The starting design is an antibody Fv modelled against a DUF6504 domain-containing protein from an unclassified member of candidate division Zixibacteria. Its heavy and light chains sit across a patch of the target's strands and reach into the neighbouring loops.

Target: MNEPEFISEAVAVVRDEKLGGPVSFRWRGHEYAVKEVIATWADCGFPAGAPRKKDWRLRRHRNYYRVETTDGAVYELYHDRGVKLAPGNWVLYCRLA

Starting design: VH: QVQLQESGPELVKPGASVKISCKASGYTFTSSHMSWVKQSNGKSLEWIGIIYPRLIIINYNQKFKGKATLTVDQASSTAYMQLNSLTSEDSAVYYCVRAGYYGSLDYYWGQGTTLTVSS VL: DIVLTQSPSSIYASLGERVTLTCKASQDVDYALNWFQQKPGKSPKTLIYRADDLYDGVPSRFSGGGSGQDYSLTISSLEFEDIGIYYCLQGFGKSQTFGGGTRLEIK

Predicted structure:
């Protein structure tokens, strides 16, 4: 598969107790175990063009995790850390292979 | 025991290319990321990039895109870094480091490869 | 890129003193913060990974701590062999980045 398959669905994630990254996730009734976290990054801060005031509720903090699952697939998830949402909202963003 | 054996010192002319090797042993080569790090003047450390050998997934520091190319040979458990269009600014010690992102295992450093770019 | 600011840049301390080094990240790195020691002419050596996990063979006088953007390395009782430069590294961002280092010397 040469192009990402976008999914963009909320998923339940079991996190590593220390690092907080995904150990497994449940999607459409199936459990997916993480074999390896291949890459991580954050997408946070304000949009281009600074707001006149730094309102913390306008900052979006998404921690992205590219993972290889034990079945050999590659997914990207993100943890949406929006301050008005329950901590730990997770989205299965796409499948890369 | 984990070992990372880098190729020996290189003396090269400006404009040339060089390919530094890092032979790994003592672990399953494809199960861990390999990073490359530049150290200039025995001080500042810069991360160049990282390769995941099983899937050949590479992330570069934007500063080194076009300068460095990371590859692996899984059969020989060897990681490579090619540096192109060398200038005196590329003179440094280069380390391979068994390490990955976030949830990776401990970091293990190679012995370093000294590169001298001199006319 | 995530910027790591180490402070202080130098520490002069006596044998047996408790020494604390800090590393502040420009954004949350979620415990993906590592500490290395480099002695003159040597490769860096891992001391701490994942913020507070002690690397095998590292003396128990070393400890790590912190979370989010603020991390620290503590040496509970300074020994002569602890002289060197200490670096932090974040492993969370797409580009991993190092701090500028803290030089530790004995008075």
């Amino acid at each position: 598969m040469n192009e990402p398959e976008f999914i963009s669905e909320a998923v339940a994630v079991v996190r590593d107790e220390k690092l907080g990254g995904p150990v497994s996730f449940r999607w459409r009734g199936h459990e997916y175990a993480v074999k390896e976290v291949i890459a991580t990054w954050a997408d946070c801060g304000f949009p281009a063009g600074a707001p006149r005031k730094k309102d913390w509720r306008l900052r979006r903090h998404r921690n992205y995790y590219r993972v290889e699952t034990t079945d050999g697939a590659v997914y990207e998830l993100y943890h949406d850390r929006g301050v008005k949402l329950a901590p730990g909202n997770w989205v299965l963003y796409c499948r890369l292979a | 025991q984990v070992q990372l054996q880098e190729s020996g010192p290189e003396l090269v002319k400006p404009g040339a290319s060089v390919k530094i090797s890092c032979k790994a042993s003592g672990y399953t080569f494809t199960s861990s990321h390999m990073s490359w790090v530049k150290q200039s003047n025995g001080k500042s450390l810069e991360w160049i990039g990282i390769i995941y050998p099983r899937l050949i997934i590479i992330n570069y520091n934007q500063k080194f895109k076009g300068k460095a190319t990371l590859t692996v040979d899984q059969a020989s458990s060897t990681a490579y870094m090619q540096l192109n269009s060398l200038t005196s600014e590329d003179s440094a010690v280069y380390y391979c480091v068994r390490a990955g992102y976030y949830g990776s295992l401990d970091y293990y450093w190679g012995q370093g490869t000294t590169l001298t770019v001199s006319s | 890129d995530i910027v790591l600011t180490q402070s202080p840049s130098s520490i002069y301390a006596s044998l047996g003193e408790r020494v604390t080094l800090t590393c502040k990240a420009s954004q949350d790195v979620d415990y993906a913060l590592n500490w290395f020691q480099q002695k003159p002419g040597k490769s860096p050596k891992t001391l701490i990974y994942r913020a507070d996990d002690l690397y095998d063979g590292v003396p128990s006088r070393f400890s790590g701590g912190g979370s989010g953007q603020d991390y620290s390395l503590t040496i509970s009782s300074l020994e002569f062999e602890d002289i060197g430069i200490y670096y932090c590294l974040q492993g969370f961002g797409k580009s991993q980045t190092f701090g500028g280092g803290t030089r530790l010397e004995i008075k």

All structures and binding effects here are model predictions, and experiments might show otherwise. Binder residues carry H: or L: for the heavy or light chain, target residues have no prefix, and numbering is sequential along each chain.

H:His33, H:Tyr52, H:Ile57 and H:Tyr101 gather around the target's Ile38, while H:Tyr102 reaches the loop at Leu19. L:Phe92 and L:Lys94 hold Thr40 through their backbones, and light-chain aspartates form salt bridges with Lys18 and Arg81. Each step alters the working design, meaning the best so far, and only improvements are carried forward.

Would H:Y52N, H:I57M, L:R50P and L:D52T together help or hurt the interaction? H:Tyr52 lies against Glu36 and Ile38 and hydrogen-bonds to Glu68, and H:Ile57 also touches Ile38. L:Arg50 rests on Leu19 near the like-charged Lys18, which pairs with L:Asp52. The set is predicted to hurt. The variant cannot be placed reliably on the target. Losing a ring and a salt bridge could both matter, but no single substitution can be blamed.

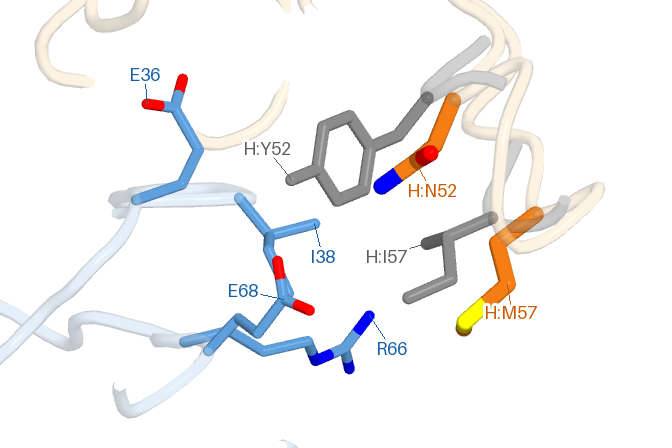
H:I57M and H:Y52N, overlaid on the earlier pose near Glu36, Ile38 and Glu68, with old side chains gray, new ones orange and target residues blue. Each close-up shows one of several predicted models, with close polar atoms joined by dashes; only those that persist from model to model count as bonds in the text.

What happens to binding in the L:D30E variant? L:Asp30, in CDR-L1, only grazes Leu19, Gly20 and Tyr65. Predicted binding goes up, and the substitution is kept. L:Glu30 hydrogen-bonds to Asn63 and forms a salt bridge with Arg81. The charge is unchanged, so the gain probably comes from the extra methylene, which brings the carboxylate within reach of these partners.

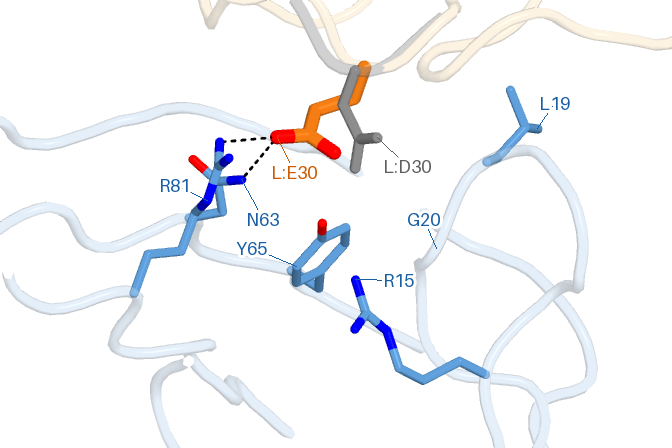
L:D30E with the target's Leu19, Asn63, Tyr65 and Arg81.

Does H:Y101R bring about stronger binding than that of the working design? H:Tyr101, in CDR-H3, covers Ile38 and Ala39. No, modelled binding weakens. The arginine lies against Glu36 and Val37 instead, and the binder shifts. H:Leu55 picks up Ala97, but H:His33 and H:Tyr52 lose their hold on Glu36. A flexible, charged side chain seems a poor replacement for a ring on this nonpolar patch.

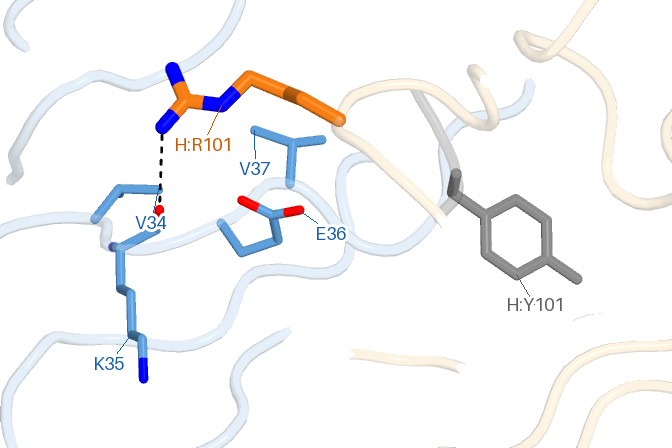
H:Y101R near Lys35, Glu36 and Val37, with the old binder overlaid on the new pose.

Would L:F92Y count as an affinity-maturing change? L:Phe92, in CDR-L3, nestles among Thr40, Trp41, Ala42, Asn63 and Tyr65, with its backbone bonded to Thr40. No, it sharply erodes predicted affinity. No dependable pose emerges. Tyrosine adds only a hydroxyl, which suggests that the site lacks either room or a partner for that polar group.

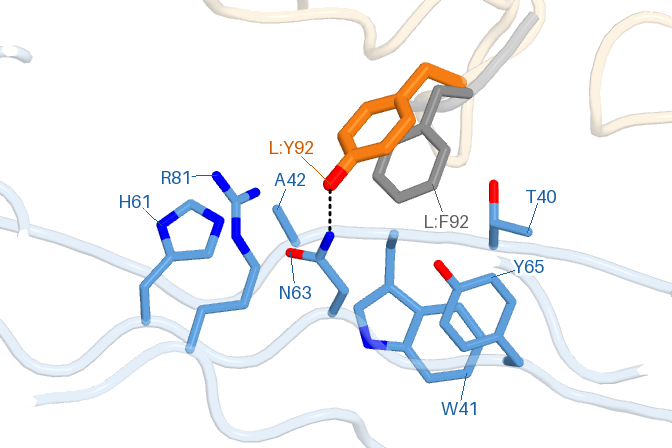
L:F92Y among Thr40, Trp41, Ala42, Asn63 and Tyr65.

Would L:F92H, replacing the same ring between Trp41 and Tyr65, help or hurt? It is predicted to hurt badly, and the binder's placement is again uncertain. Histidine is smaller than phenylalanine, so crowding alone is unlikely to explain both results. Both replacements are more polar, which points to a site that prefers a plain hydrophobic ring.

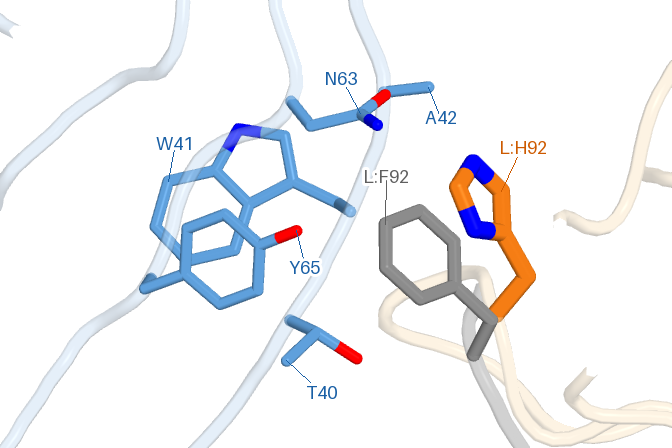
L:F92H, overlaid on the earlier pose beside Thr40, Trp41 and Tyr65.

What happens to binding with H:Y102T? H:Tyr102 hydrogen-bonds to the backbone of Leu19 and Gly21 and lies against both, as well as Val37, Thr40 and Tyr65. Computed binding drops steeply. There is no trustworthy pose to inspect, but a short, branched threonine probably cannot span the space between the target's loop and strand.

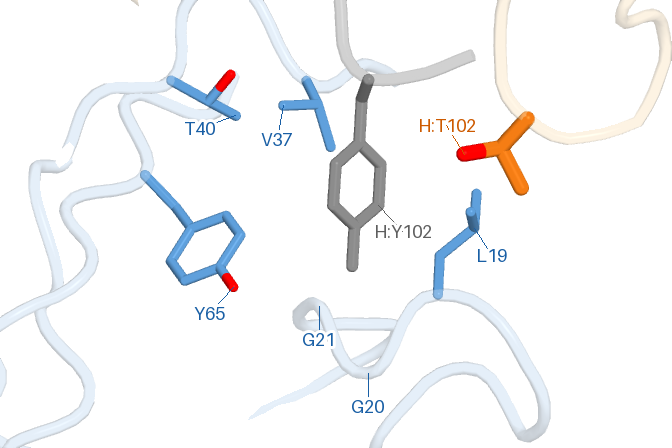
H:Y102T, overlaid on the earlier pose with Leu19, Gly21, Val37 and Thr40.

Does H:Y102T strengthen binding when joined by L:A32P, L:G91D and L:G93L? The tyrosine bridges loop and strand as before. L:Ala32 just brushes Leu19, both glycines brush Thr40, and L:Gly93 also skims Trp41. No, predicted binding is far weaker, with no settled pose. H:Y102T is already very damaging alone, so this step says little about the other three substitutions.

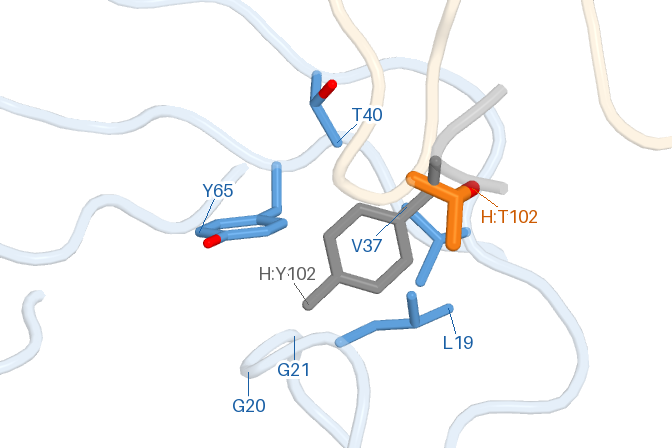
H:Y102T with Leu19, Gly21, Thr40 and Tyr65.

Would L:Y31F mature affinity? L:Tyr31, in CDR-L1, leans on Lys18. No, predicted affinity stays about flat, and the working design keeps its tyrosine. Phenylalanine makes the same contact with Lys18, so the hydroxyl appears to contribute little here.

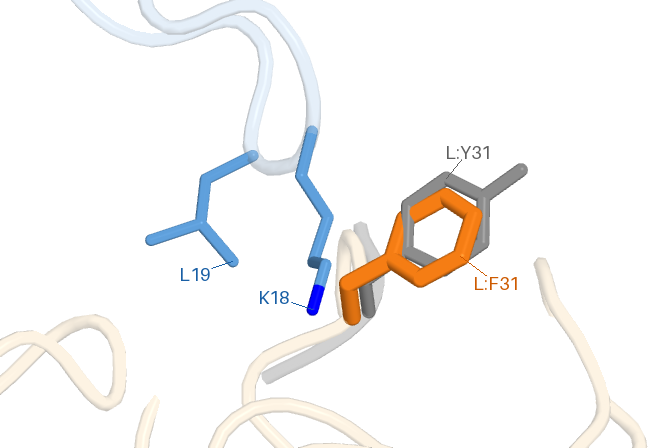
L:Y31F beside Lys18 and Leu19.

Would L:Q27W help or hurt the interaction? L:Gln27, also in CDR-L1, scarcely reaches Ala42. It is predicted to help, and it joins the working design. The tryptophan lies against Ala42, Cys44 and His61 and hydrogen-bonds to His61, although H:His33 loses a hydrogen bond to Glu36. The broad indole probably pays off by covering surface that glutamine leaves unused.

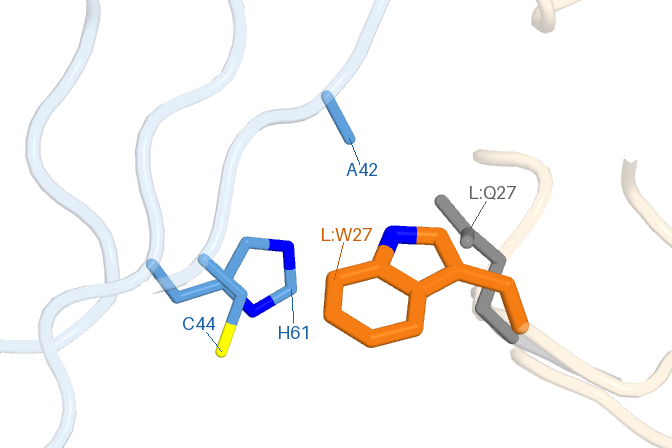
L:Q27W with Ala42, Cys44 and His61.

What happens to binding in the H:L55F variant? H:Leu55, in CDR-H2, rests against Glu68. Binding is expected to go down. The phenylalanine keeps Glu68 and adds Val74, and H:Ile57 gains Met1, while H:Tyr102 loses a hydrogen bond to the Gly20 backbone. These mixed changes do not clearly explain the decline.

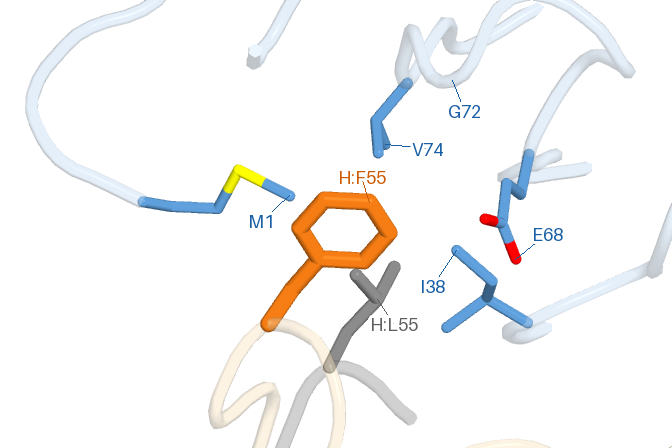
H:L55F near Met1, Glu68 and Val74.

Do H:L55I, H:I56R, H:I57L and L:E30L bring about stronger binding? H:Leu55 touches Glu68, H:Ile56 has no steady partner, H:Ile57 touches Ile38, and L:Glu30 bonds to Asn63 and Arg81. No, modelled binding weakens greatly. H:Ile55 moves to Val74 and H:Leu57 to Arg66, while H:Arg56 makes no lasting contact. L:Leu30 only skims Leu19, Asn63 and Tyr65. Among other rearrangements, H:Tyr52 lets go of Glu36 and L:Phe92 of Tyr65. Losing the glutamate's polar bonds is a plausible cost, though this step does not isolate it.

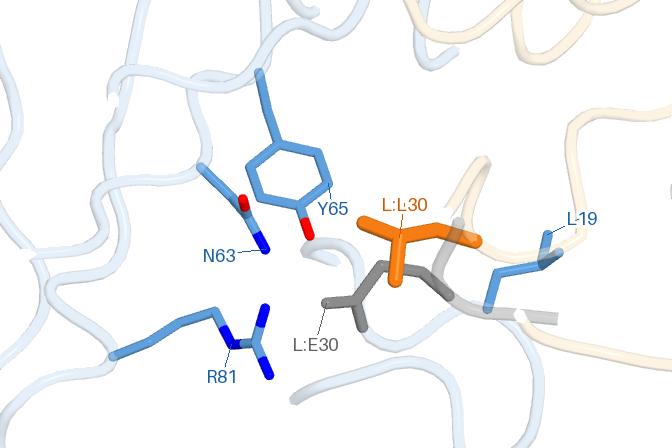
L:E30L with Leu19, Asn63, Tyr65 and Arg81.

Would H:R54H, H:Y102Q, H:L105K and L:Y31V together be affinity-maturing? H:Arg54 forms a salt bridge with Glu68 but sits near the positive Lys35. H:Tyr102 bonds to the backbone from Leu19 to Gly21 and touches Thr40 and Tyr65. H:Leu105 has no regular target contact, and L:Tyr31 leans on Lys18. Yes, predicted affinity improves, and all four are kept.

H:His54 hydrogen-bonds to Glu68 without the charge conflict. H:Gln102 lies against Leu19, Val37 and Thr40, L:Val31 touches both Lys18 and Leu19, and H:Lys105 has no steady partner. The close approach of L:Arg50's charge to Lys18 also disappears. Reduced repulsion may contribute, but the credit belongs to the set. Tyrosine is evidently replaceable at H:102 in this company, perhaps because glutamine has the reach that threonine lacks.

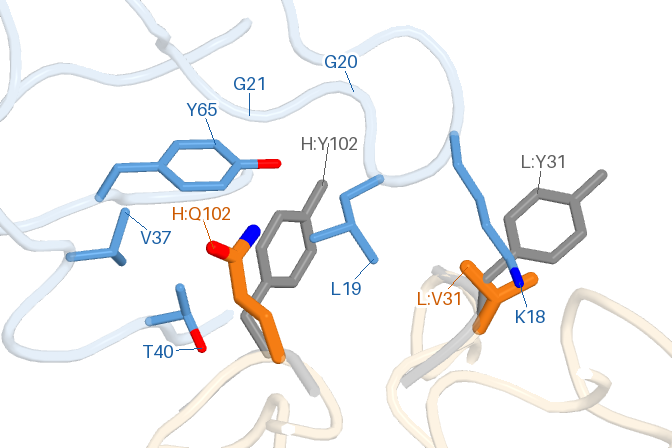
H:Y102Q and L:Y31V with Lys18, Leu19, Val37 and Thr40.

What happens to binding with H:S31F, H:Y101F, L:D28N and L:D52Q? H:Ser31 grazes Glu36, H:Tyr101 covers Ile38 and Ala39, L:Asp28 pairs with Arg81, and L:Asp52 pairs with Lys18. Predicted binding falls a long way. The variant has no reliable placement. Neutralizing two salt-bridging residues is a reasonable suspect, although the heavy-chain substitutions may also matter.

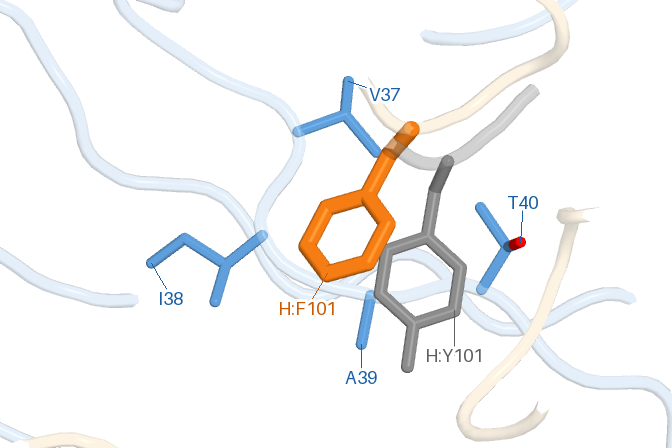
H:Y101F, overlaid on the earlier pose beside Ile38 and Ala39.

Would H:H33T, H:Q102W, L:W27F and L:K94L help or hurt? H:His33 touches Glu36 and Ile38 and bonds to the Ile38 backbone. H:Gln102 meets Leu19, Val37 and Thr40, and L:Trp27 now covers Ala42 and Cys44. L:Lys94 bonds backbone to backbone with Thr40 and rests on Trp41, near the like-charged Arg66. They are predicted to hurt severely, leaving no convincing pose. Four interface residues change size at once, so the cause cannot be narrowed down.

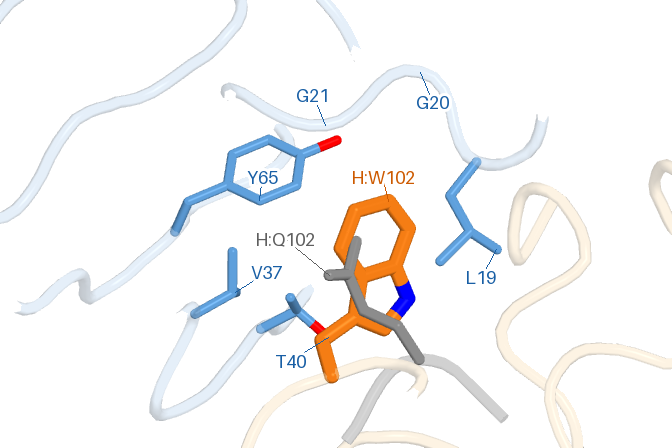
H:Q102W among Leu19, Val37, Thr40 and Tyr65.

Does H:Y101I give stronger binding than the working design? The tyrosine still lies over Ile38 and Ala39. No, computed binding is much weaker. Isoleucine keeps both contacts and adds Val37, but L:Lys94 loses its backbone bond to Thr40 and is no longer close to Arg66. Together with the arginine result, this suggests that the flat ring helps seat the whole binder, and that hydrophobicity alone is not enough.

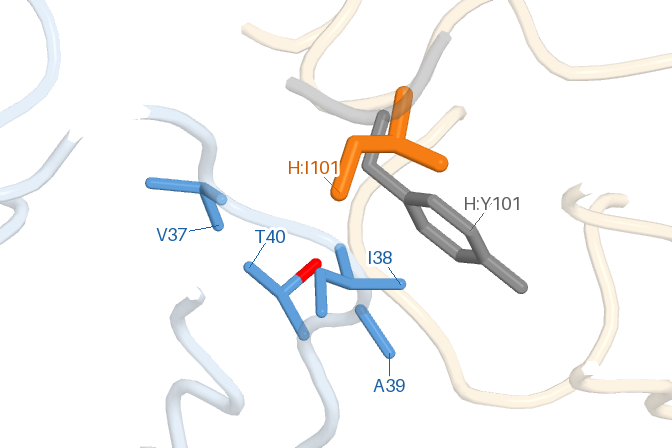
H:Y101I along Val37, Ile38, Ala39 and Thr40.

Would H:Y52N on its own mature affinity? H:Tyr52, in CDR-H2, lies against Glu36 and Ile38 and hydrogen-bonds to Glu68. No, it erodes predicted affinity. Asparagine hardly reaches Glu36 and Ile38 and makes no bond to Glu68, while H:Leu55 takes over from H:Ile57 on Ile38. The site seems to need tyrosine's length and surface, which may also account for part of the loss in the first step.

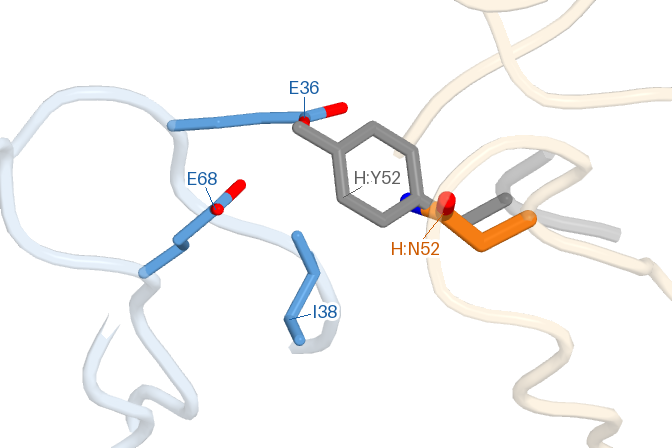
H:Y52N with Glu36, Ile38 and Glu68.

The best design overall carries L:D30E, L:Q27W, H:R54H, H:Y102Q, H:L105K and L:Y31V. It is predicted to bind far better than the starting design, with moderate confidence in its modelled interface.

Final design: VH: QVQLQESGPELVKPGASVKISCKASGYTFTSSHMSWVKQSNGKSLEWIGIIYPHLIIINYNQKFKGKATLTVDQASSTAYMQLNSLTSEDSAVYYCVRAGYQGSKDYYWGQGTTLTVSS VL: DIVLTQSPSSIYASLGERVTLTCKASWDVEVALNWFQQKPGKSPKTLIYRADDLYDGVPSRFSGGGSGQDYSLTISSLEFEDIGIYYCLQGFGKSQTFGGGTRLEIK

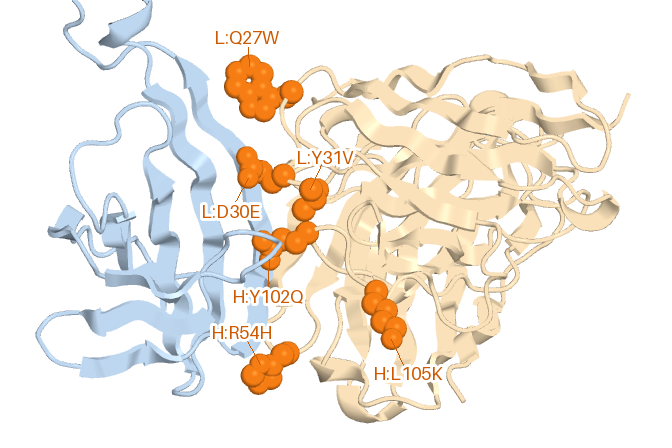
The whole final complex, with the target pale blue, the binder pale orange and side chains that differ from the start as orange spheres.

Against this target, the predictions favor aromatic rings along the strand from Glu36 to Cys44: tyrosines at H:52 and H:101 around Ile38, phenylalanine at L:92 beside Trp41 and Tyr65, and tryptophan at L:27 over Ala42 and Cys44. The best model also keeps hydrogen bonds from H:His33 to the Ile38 backbone and from the CDR-L3 backbone to Thr40.

Around that core, they favor acidic side chains facing Arg81 and Lys18, with the clearest evidence for glutamate at L:30. H:102 appears to need enough length to link Leu19 with the strand, as tyrosine and glutamine do. Histidine at H:54 and valine at L:31 fit, though they are supported only as part of a group.

The predictions argue against more polar rings at L:92, arginine or isoleucine at H:101, short side chains at H:52 or H:102, and phenylalanine at H:55. Both gains from single substitutions come from extending a residue that only just reaches the target, while leaving the well-seated rings in place.